# Nanobody variants against an Actinomycetes carrier domain-containing protein

Target, a carrier domain-containing protein from Actinomycetes (possibly a single domain of it): MERAPVNRDEVLQEIHQIAKEFAASSGRTVNENSQNFLDAYGFTSLDALEFLLLLEERFGVTFEDEDLTEDTLTSEDRLAEYVVERLG

Starting nanobody and first reference, numbered sequentially along the chain: QVQLVETGGGLVQPGGSLKLSCAASGSTSGIKLWGWYRQAPGKQRELVATMLGGIALDSEDSVKGRFTISRDNAKNTVYLQMNSLKPEDTAVYYCNALSVRGGREDYWGQGTQVTVSS

Predicted structure:
Amino acid sequence: MERAPVNRDEVLQEIHQIAKEFAASSGRTVNENSQNFLDAYGFTSLDALEFLLLLEERFGVTFEDEDLTEDTLTSEDRLAEYVVERLG
Amino acid sequence: QVQLVETGGGLVQPGGSLKLSCAASGSTSGIKLWGWYRQAPGKQRELVATMLGGIALDSEDSVKGRFTISRDNAKNTVYLQMNSLKPEDTAVYYCNALSVRGGREDYWGQGTQVTVSS
């Protein structure tokens, strides 16, 4: 069920919860030197893809290949900004 | 329908370097995940490195620090820079692309032979 456009904090909370659930399914190795939060959570490449596809379904957005960069995925905050822009 | 063509393999001495290329053609807009795999004679195909969009994620432990996956977004081309090559790296190297357009589809190239020998 789709939600009406929401504030950034609600989007961020949902992204964080989904990421936390995926991180619980992987090892608990935290990488403080990570260049993006997906690697910091220890996601495999398949886990990261599944995570992004779930976000697409949850929010009704599409992640374009050109938008999957270390700059965009630096933090959950940046990812939430991207999602909010597409909901706008 | 995606077609992948690997190039850049060859014979090289231990300690040498090679750069493999994988050019994708066809309906490439749905590709999200790129990978390099290798298969030595009589062994199972194994993962070498993966890239989600422009982000390298997986790398096989024995190649960490020696092999680097990269891509050129404008040319739908993925690369594998291979440094400090060892005889154990001898294998056929395959490019893989995972497309999510209309469902999940794996595509594979024909492979390029890398031989590391004195």

Every structure and effect on binding described here is a computational prediction, not a measurement.

## 1. A56→R/E105→S

Would I regret ordering A56→R/E105→S?

Not really; predicted binding is about the same. Binder positions 56 in CDR2 and 105 in CDR3 make no lasting contact with the target before or after, which probably explains why their charges can change. The starting design remains the reference.

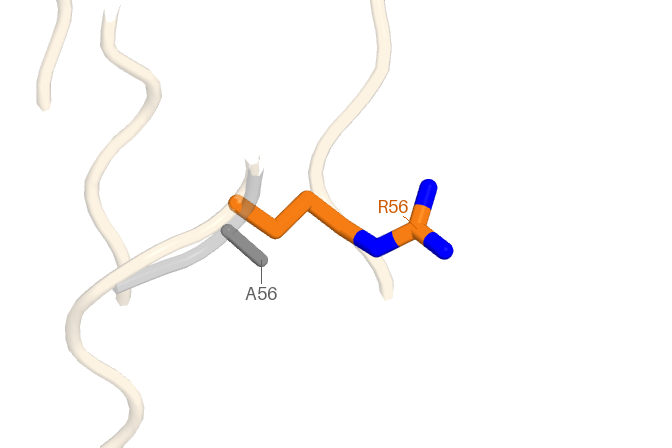
A56→R has no target residue near enough to draw; close-ups show the old side chain in gray, the new one in orange and target residues in blue. The close-ups each come from a single predicted structure, whose polar contacts are dashed; the text goes by what most predictions agree on, which may be fewer bonds.

## 2. G53→K/L57→N

Should G53→K/L57→N be avoided?

Yes, predicted binding drops sharply, and the variant is discarded. In the reference's CDR2, G53 grazes target D65 and L68, while L57 rests against target S45. The variant cannot be placed reliably, so its contacts are unknown. Lysine may crowd a space suited to glycine, but asparagine could also contribute.

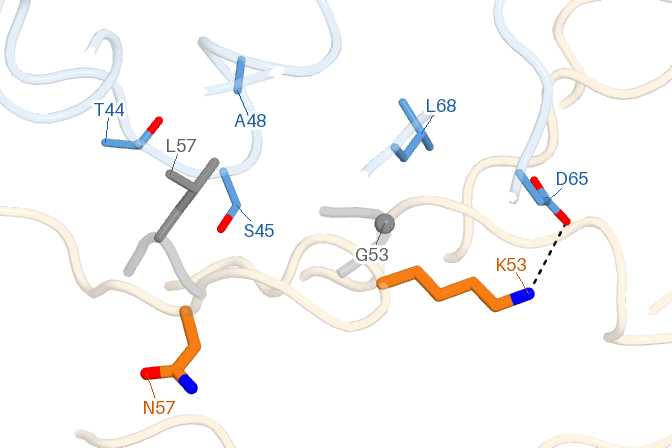
G53→K/L57→N is shown with target T44, S45, A48, D65 and L68.

## 3. L57→V/D58→G

Plainly put, does L57→V/D58→G help or harm binding?

It is predicted to harm it. Valine keeps the contact with target S45, but glycine loses everything binder D58 provides: contact with target T44 and S45, and hydrogen bonds to the serine's backbone and side chain. That loss seems to outweigh gains elsewhere, including a salt bridge from binder K32 to target D65. The reference stands.

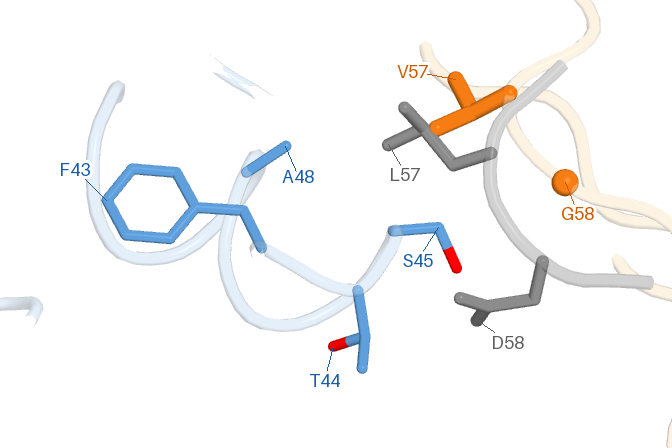
L57→V/D58→G is shown with target F43, T44, S45 and A48.

## 4. L57→Q/D58→H

What does L57→Q/D58→H do to affinity for the target?

It reduces the predicted affinity. Both new side chains only brush target S45, and the aspartate's hydrogen bonds are gone. Binder L33 gains target L46, while binder I55 loses target L68. Loosening the hold on S45 is a plausible cause, though the substitutions cannot be separated here. Neither is kept.

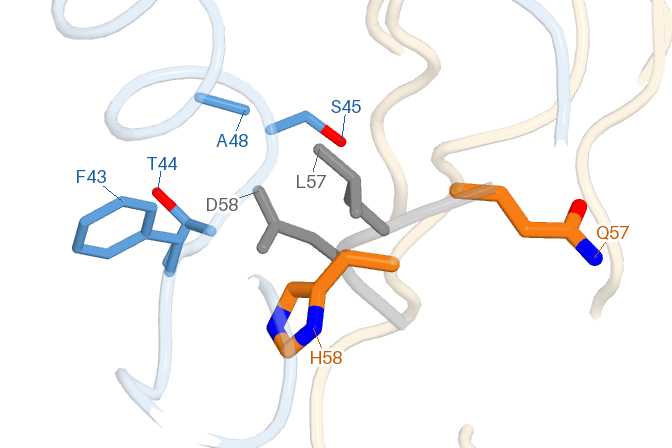
L57→Q/D58→H is shown with target F43, T44, S45 and A48.

## 5. I55→F/R104→P

Is I55→F/R104→P an order I'd regret?

Not especially; modelled binding hardly moves. In CDR2, I55 lies against target L68, T69, E70 and L73, and phenylalanine trades L68 for T74. In CDR3, proline removes R104's salt bridge to target E50, while binder K32 gains one to target D65. Either both substitutions matter little or their effects cancel. The reference is unchanged.

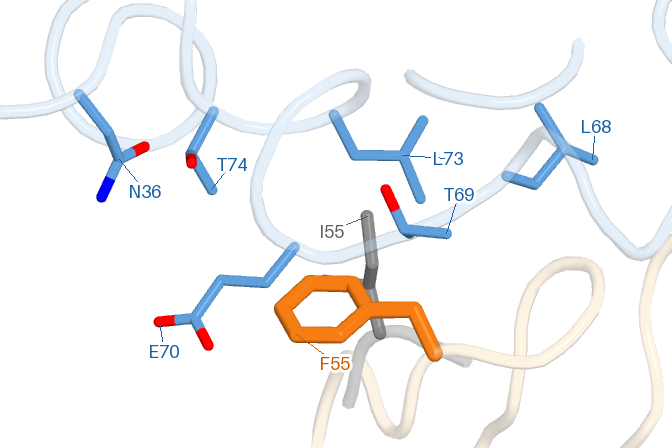
I55→F is shown with target L68, T69, E70, L73 and T74.

## 6. T50→R/L57→M

Is T50→R/L57→M one to avoid?

No, it boosts predicted binding and becomes the reference. Arginine preserves the hydrogen bond from binder position 50 to target S45. Where leucine meets only S45, the longer, flexible methionine also reaches target L38 and A48, and binder L33 picks up target L46. Broader hydrophobic contact is a likely explanation, although neither CDR2 substitution is tested alone.

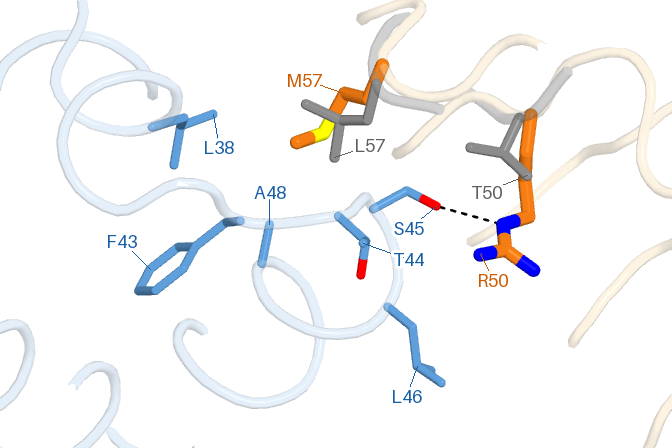
T50→R/L57→M is shown with target L38, T44, S45, L46 and A48.

## 7. G54→V/I55→V

Does G54→V/I55→V help binding or harm it?

It harms it, according to the prediction. Binder V54 retains glycine's backbone hydrogen bond with target L68 and adds contact with T69. The shorter V55 keeps target T69, E70 and L73 but loses L68. Position 55 may now fill its patch too sparsely, or a branched residue at 54 may strain the loop. Both are dropped.

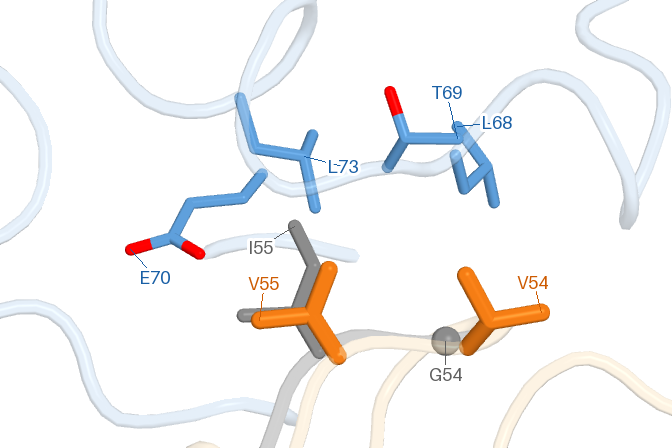
G54→V/I55→V is shown with target L68, T69, E70 and L73.

## 8. L33→Y/G53→A

What happens to affinity with L33→Y/G53→A?

Predicted affinity falls steeply, so the reference stays. Binder L33, in CDR1, normally nestles against target S45, L46 and L49, and G53 skims target D65 and L68. Both substitutions add bulk and could crowd the interface, but with no trustworthy model of the bound variant, that remains a guess.

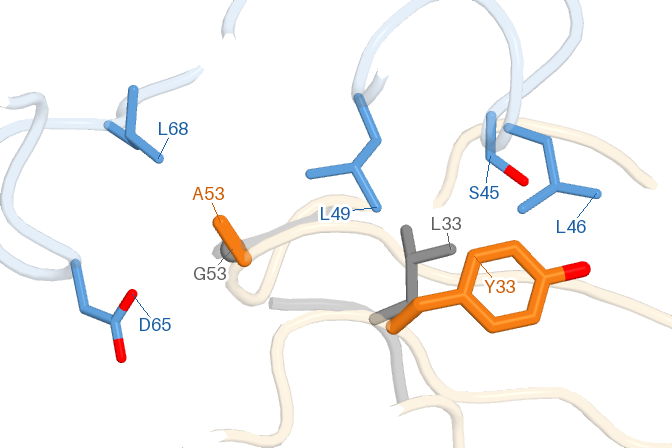
L33→Y/G53→A is shown with target S45, L46, L49, D65 and L68.

## 9. G54→N

Would ordering G54→N be a cause for regret?

Not really; computed binding is essentially level. Asparagine keeps the backbone hydrogen bond with target L68 and adds no contact of its own. Binder L52 and V100 gain contacts with target L52 and L49, respectively, to no clear benefit. Position 54 appears to tolerate a side chain, but the reference keeps its glycine.

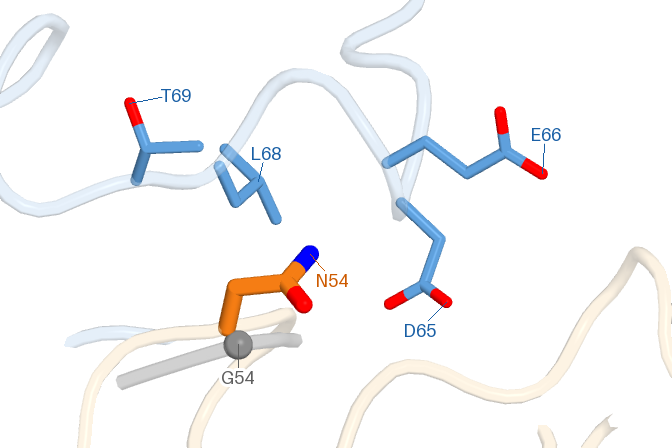
G54→N is shown with target D65, E66, L68 and T69.

## 10. L33→F/R104→Q

Should I steer clear of L33→F/R104→Q?

Yes, predicted binding is far weaker, and neither substitution is kept. Phenylalanine meets the same target residues as leucine: S45, L46 and L49. Glutamine loses the salt bridge to target E50, binder D58 slips from target T44, and binder K32 pairs with target E56. Variant 5 loses the E50 bridge without a net penalty, so suspicion falls on the ring at 33, though the contacts do not establish this.

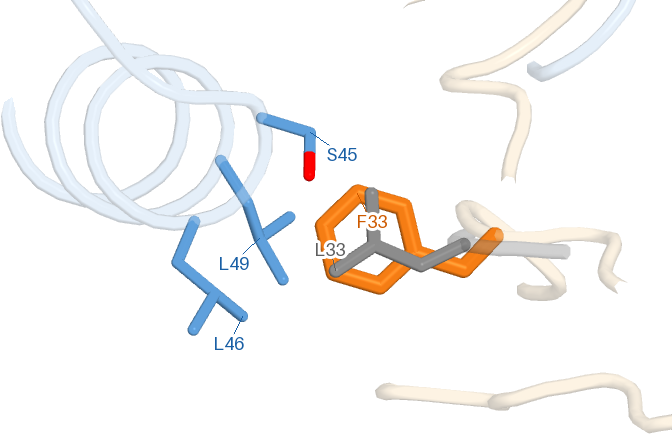
L33→F is shown with target S45, L46 and L49.

## 11. I31→V/G54→H

In plain terms, is I31→V/G54→H helpful or harmful?

It is predicted to help, and this variant becomes the reference. Binder position 31, in CDR1, only grazes target D65 with either residue. Histidine keeps the backbone bond with target L68, and it also leans against D65 and hydrogen-bonds to it. Its ring can donate a hydrogen bond to a carboxylate, making it the likelier contributor, although it is not tested alone.

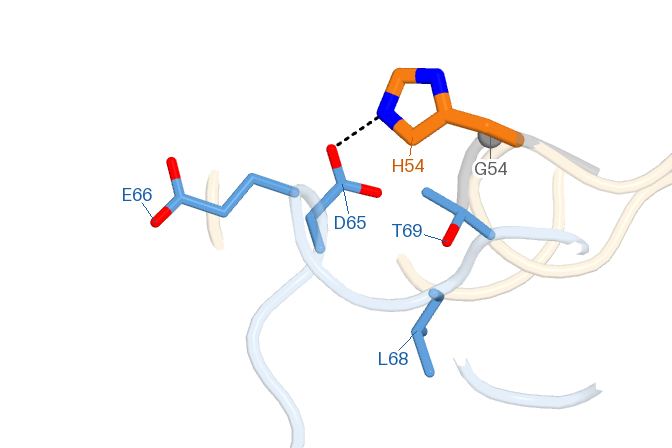
G54→H is shown with target D65, E66, L68 and T69.

## 12. L33→Y

How does L33→Y alone affect affinity?

It greatly reduces the predicted affinity and is discarded. Tyrosine gains hydrogen bonds to the backbone of target S45 and L49 but loses L46. Binder L52 also loses target L49, binder M57 loses target A48, and binder H54 no longer hydrogen-bonds to target D65. The bulky ring seems to unsettle its neighbors more than new polar contacts can repay.

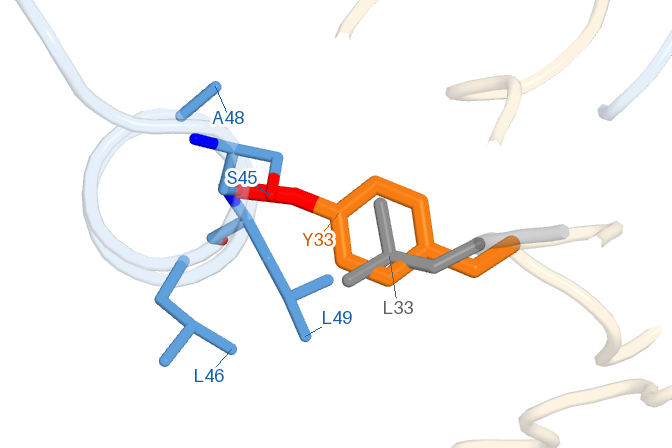
L33→Y is shown with target S45, L46, A48 and L49.

## 13. D58→H

Might I regret ordering D58→H by itself?

Probably; predicted binding gets worse. Histidine makes no lasting contact, giving up target T44 and the hydrogen bonds to S45. Binder R50 settles against S45, but binder M57 loses target A48. Together with variants 3 and 4, this suggests that aspartate's compact carboxylate suits the serine's backbone and hydroxyl. The reference retains D58.

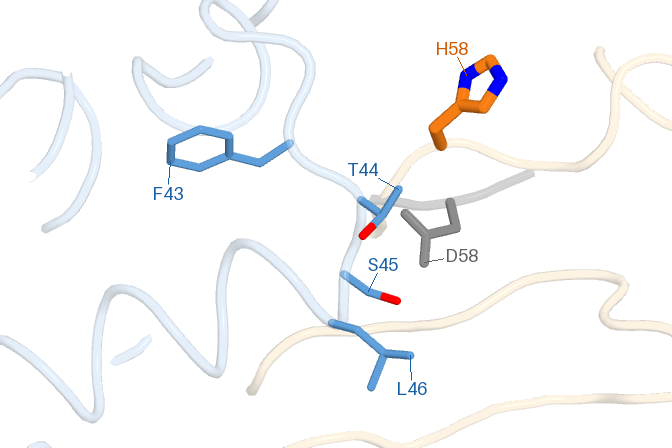
D58→H is shown with target F43, T44, S45 and L46.

## 14. H54→E/M57→I

Is H54→E/M57→I best avoided?

Yes, modelled binding drops. Glutamate preserves the backbone bond with target L68 but loses histidine's contacts with D65, whose negative charge may repel it. Isoleucine keeps target S45 and exchanges A48 for T44. Either change could be responsible, and the reference stays as it is.

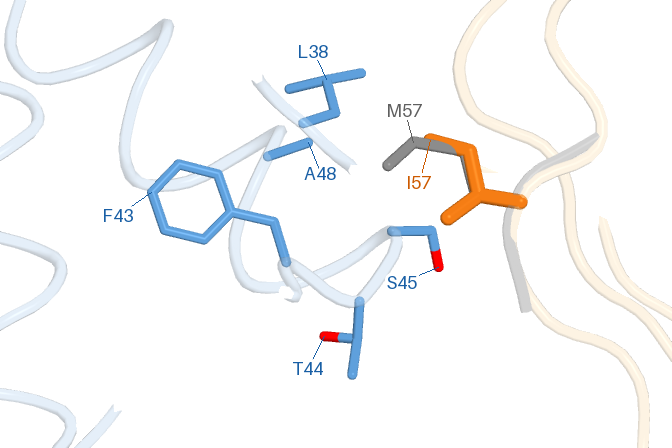
M57→I is shown with target L38, T44, S45 and A48.

## 15. G53→P/I55→T

Does binding gain or suffer from G53→P/I55→T?

It suffers badly in the prediction. Proline presses against target D65, which glycine only skims, and binder H54 loses its hold on that residue. Threonine keeps only target L73 from isoleucine's patch, and binder L52 loses target A48. A rigid proline and a small polar residue may together spoil the fit of CDR2. Neither is carried forward.

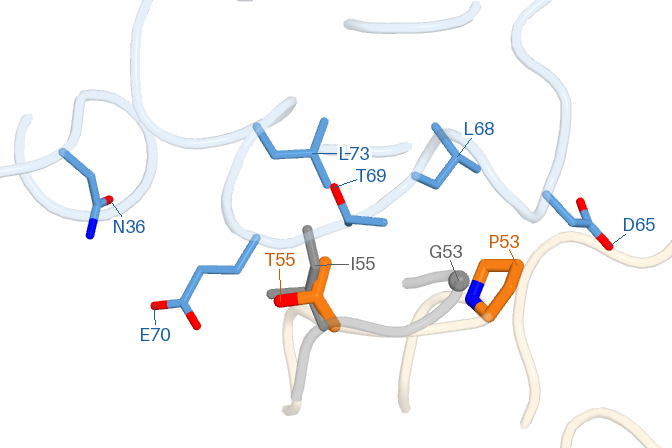
G53→P/I55→T is shown with target D65, L68, T69, E70 and L73.

## 16. I55→F

What does I55→F on its own do to affinity?

It raises the predicted affinity, giving a new reference. Phenylalanine again trades target L68 for T74 while keeping T69, E70 and L73, and binder L52 now reaches L73 too. The broad ring probably covers this patch better. In variant 5, R104→P may have masked the benefit, or the gain may depend on substitutions adopted since.

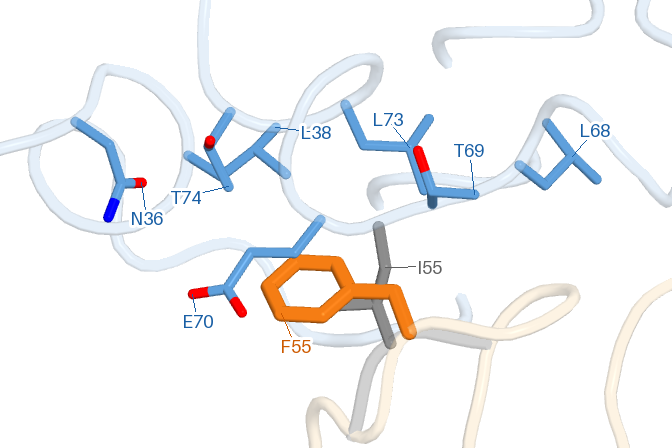
I55→F is shown with target L68, T69, E70, L73 and T74.

## 17. F55→Q

Is F55→Q something I'd regret ordering?

Probably; predicted binding weakens. Glutamine still touches target E70 and L73 but loses T69 and T74. A slender polar side chain seems to cover this surface less well than an aromatic ring, so the reference keeps F55.

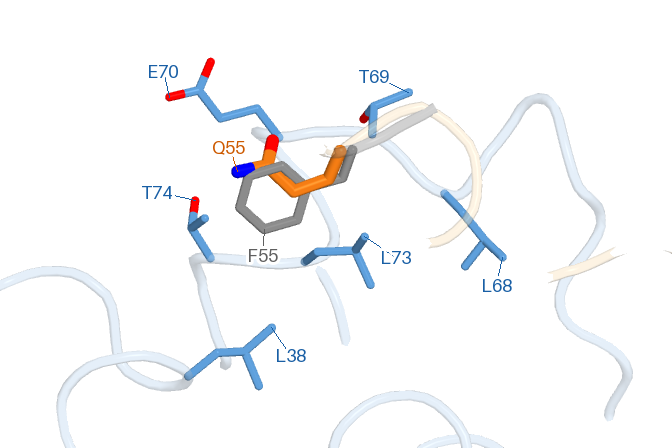
F55→Q is shown with target T69, E70, L73 and T74.

## What this target wants from a binder

The best design is variant 16, which carries I31→V/T50→R/G54→H/I55→F/L57→M. It is predicted to bind far better than the start, with a confidently modelled interface.

Final sequence: QVQLVETGGGLVQPGGSLKLSCAASGSTSGVKLWGWYRQAPGKQRELVARMLGHFAMDSEDSVKGRFTISRDNAKNTVYLQMNSLKPEDTAVYYCNALSVRGGREDYWGQGTQVTVSS

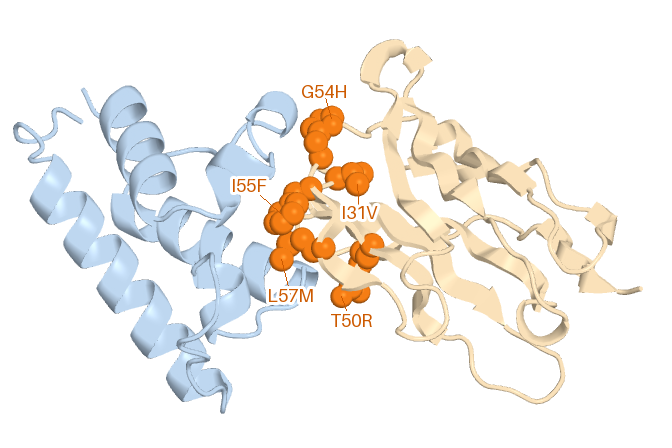
The final complex shows the target in pale blue, the binder in pale orange and the side chains that differ from the start as orange spheres.

CDR2 carries most of the interface. Around target S45, the predictions favor hydrogen bonds from binder D58 and R50, with flexible, hydrophobic M57 reaching target A48. They favor a large hydrophobic residue, F55, over target T69, E70, L73 and T74, and a hydrogen-bond donor, H54, beside target D65. Support is firmest for D58 and F55, which are tested individually.

Binder L33 and L52 supply aliphatic contact around target L49, while binder K32 bonds to the backbone of target F63. Framework R71 and CDR3 R104 form salt bridges with target D65 and E50, though R104's importance is unresolved.

The predictions argue against aromatic residues at binder position 33, replacing D58, and small or polar residues at 55. They also favor keeping G53: every variant that replaces it fares far worse, although each carries a second substitution.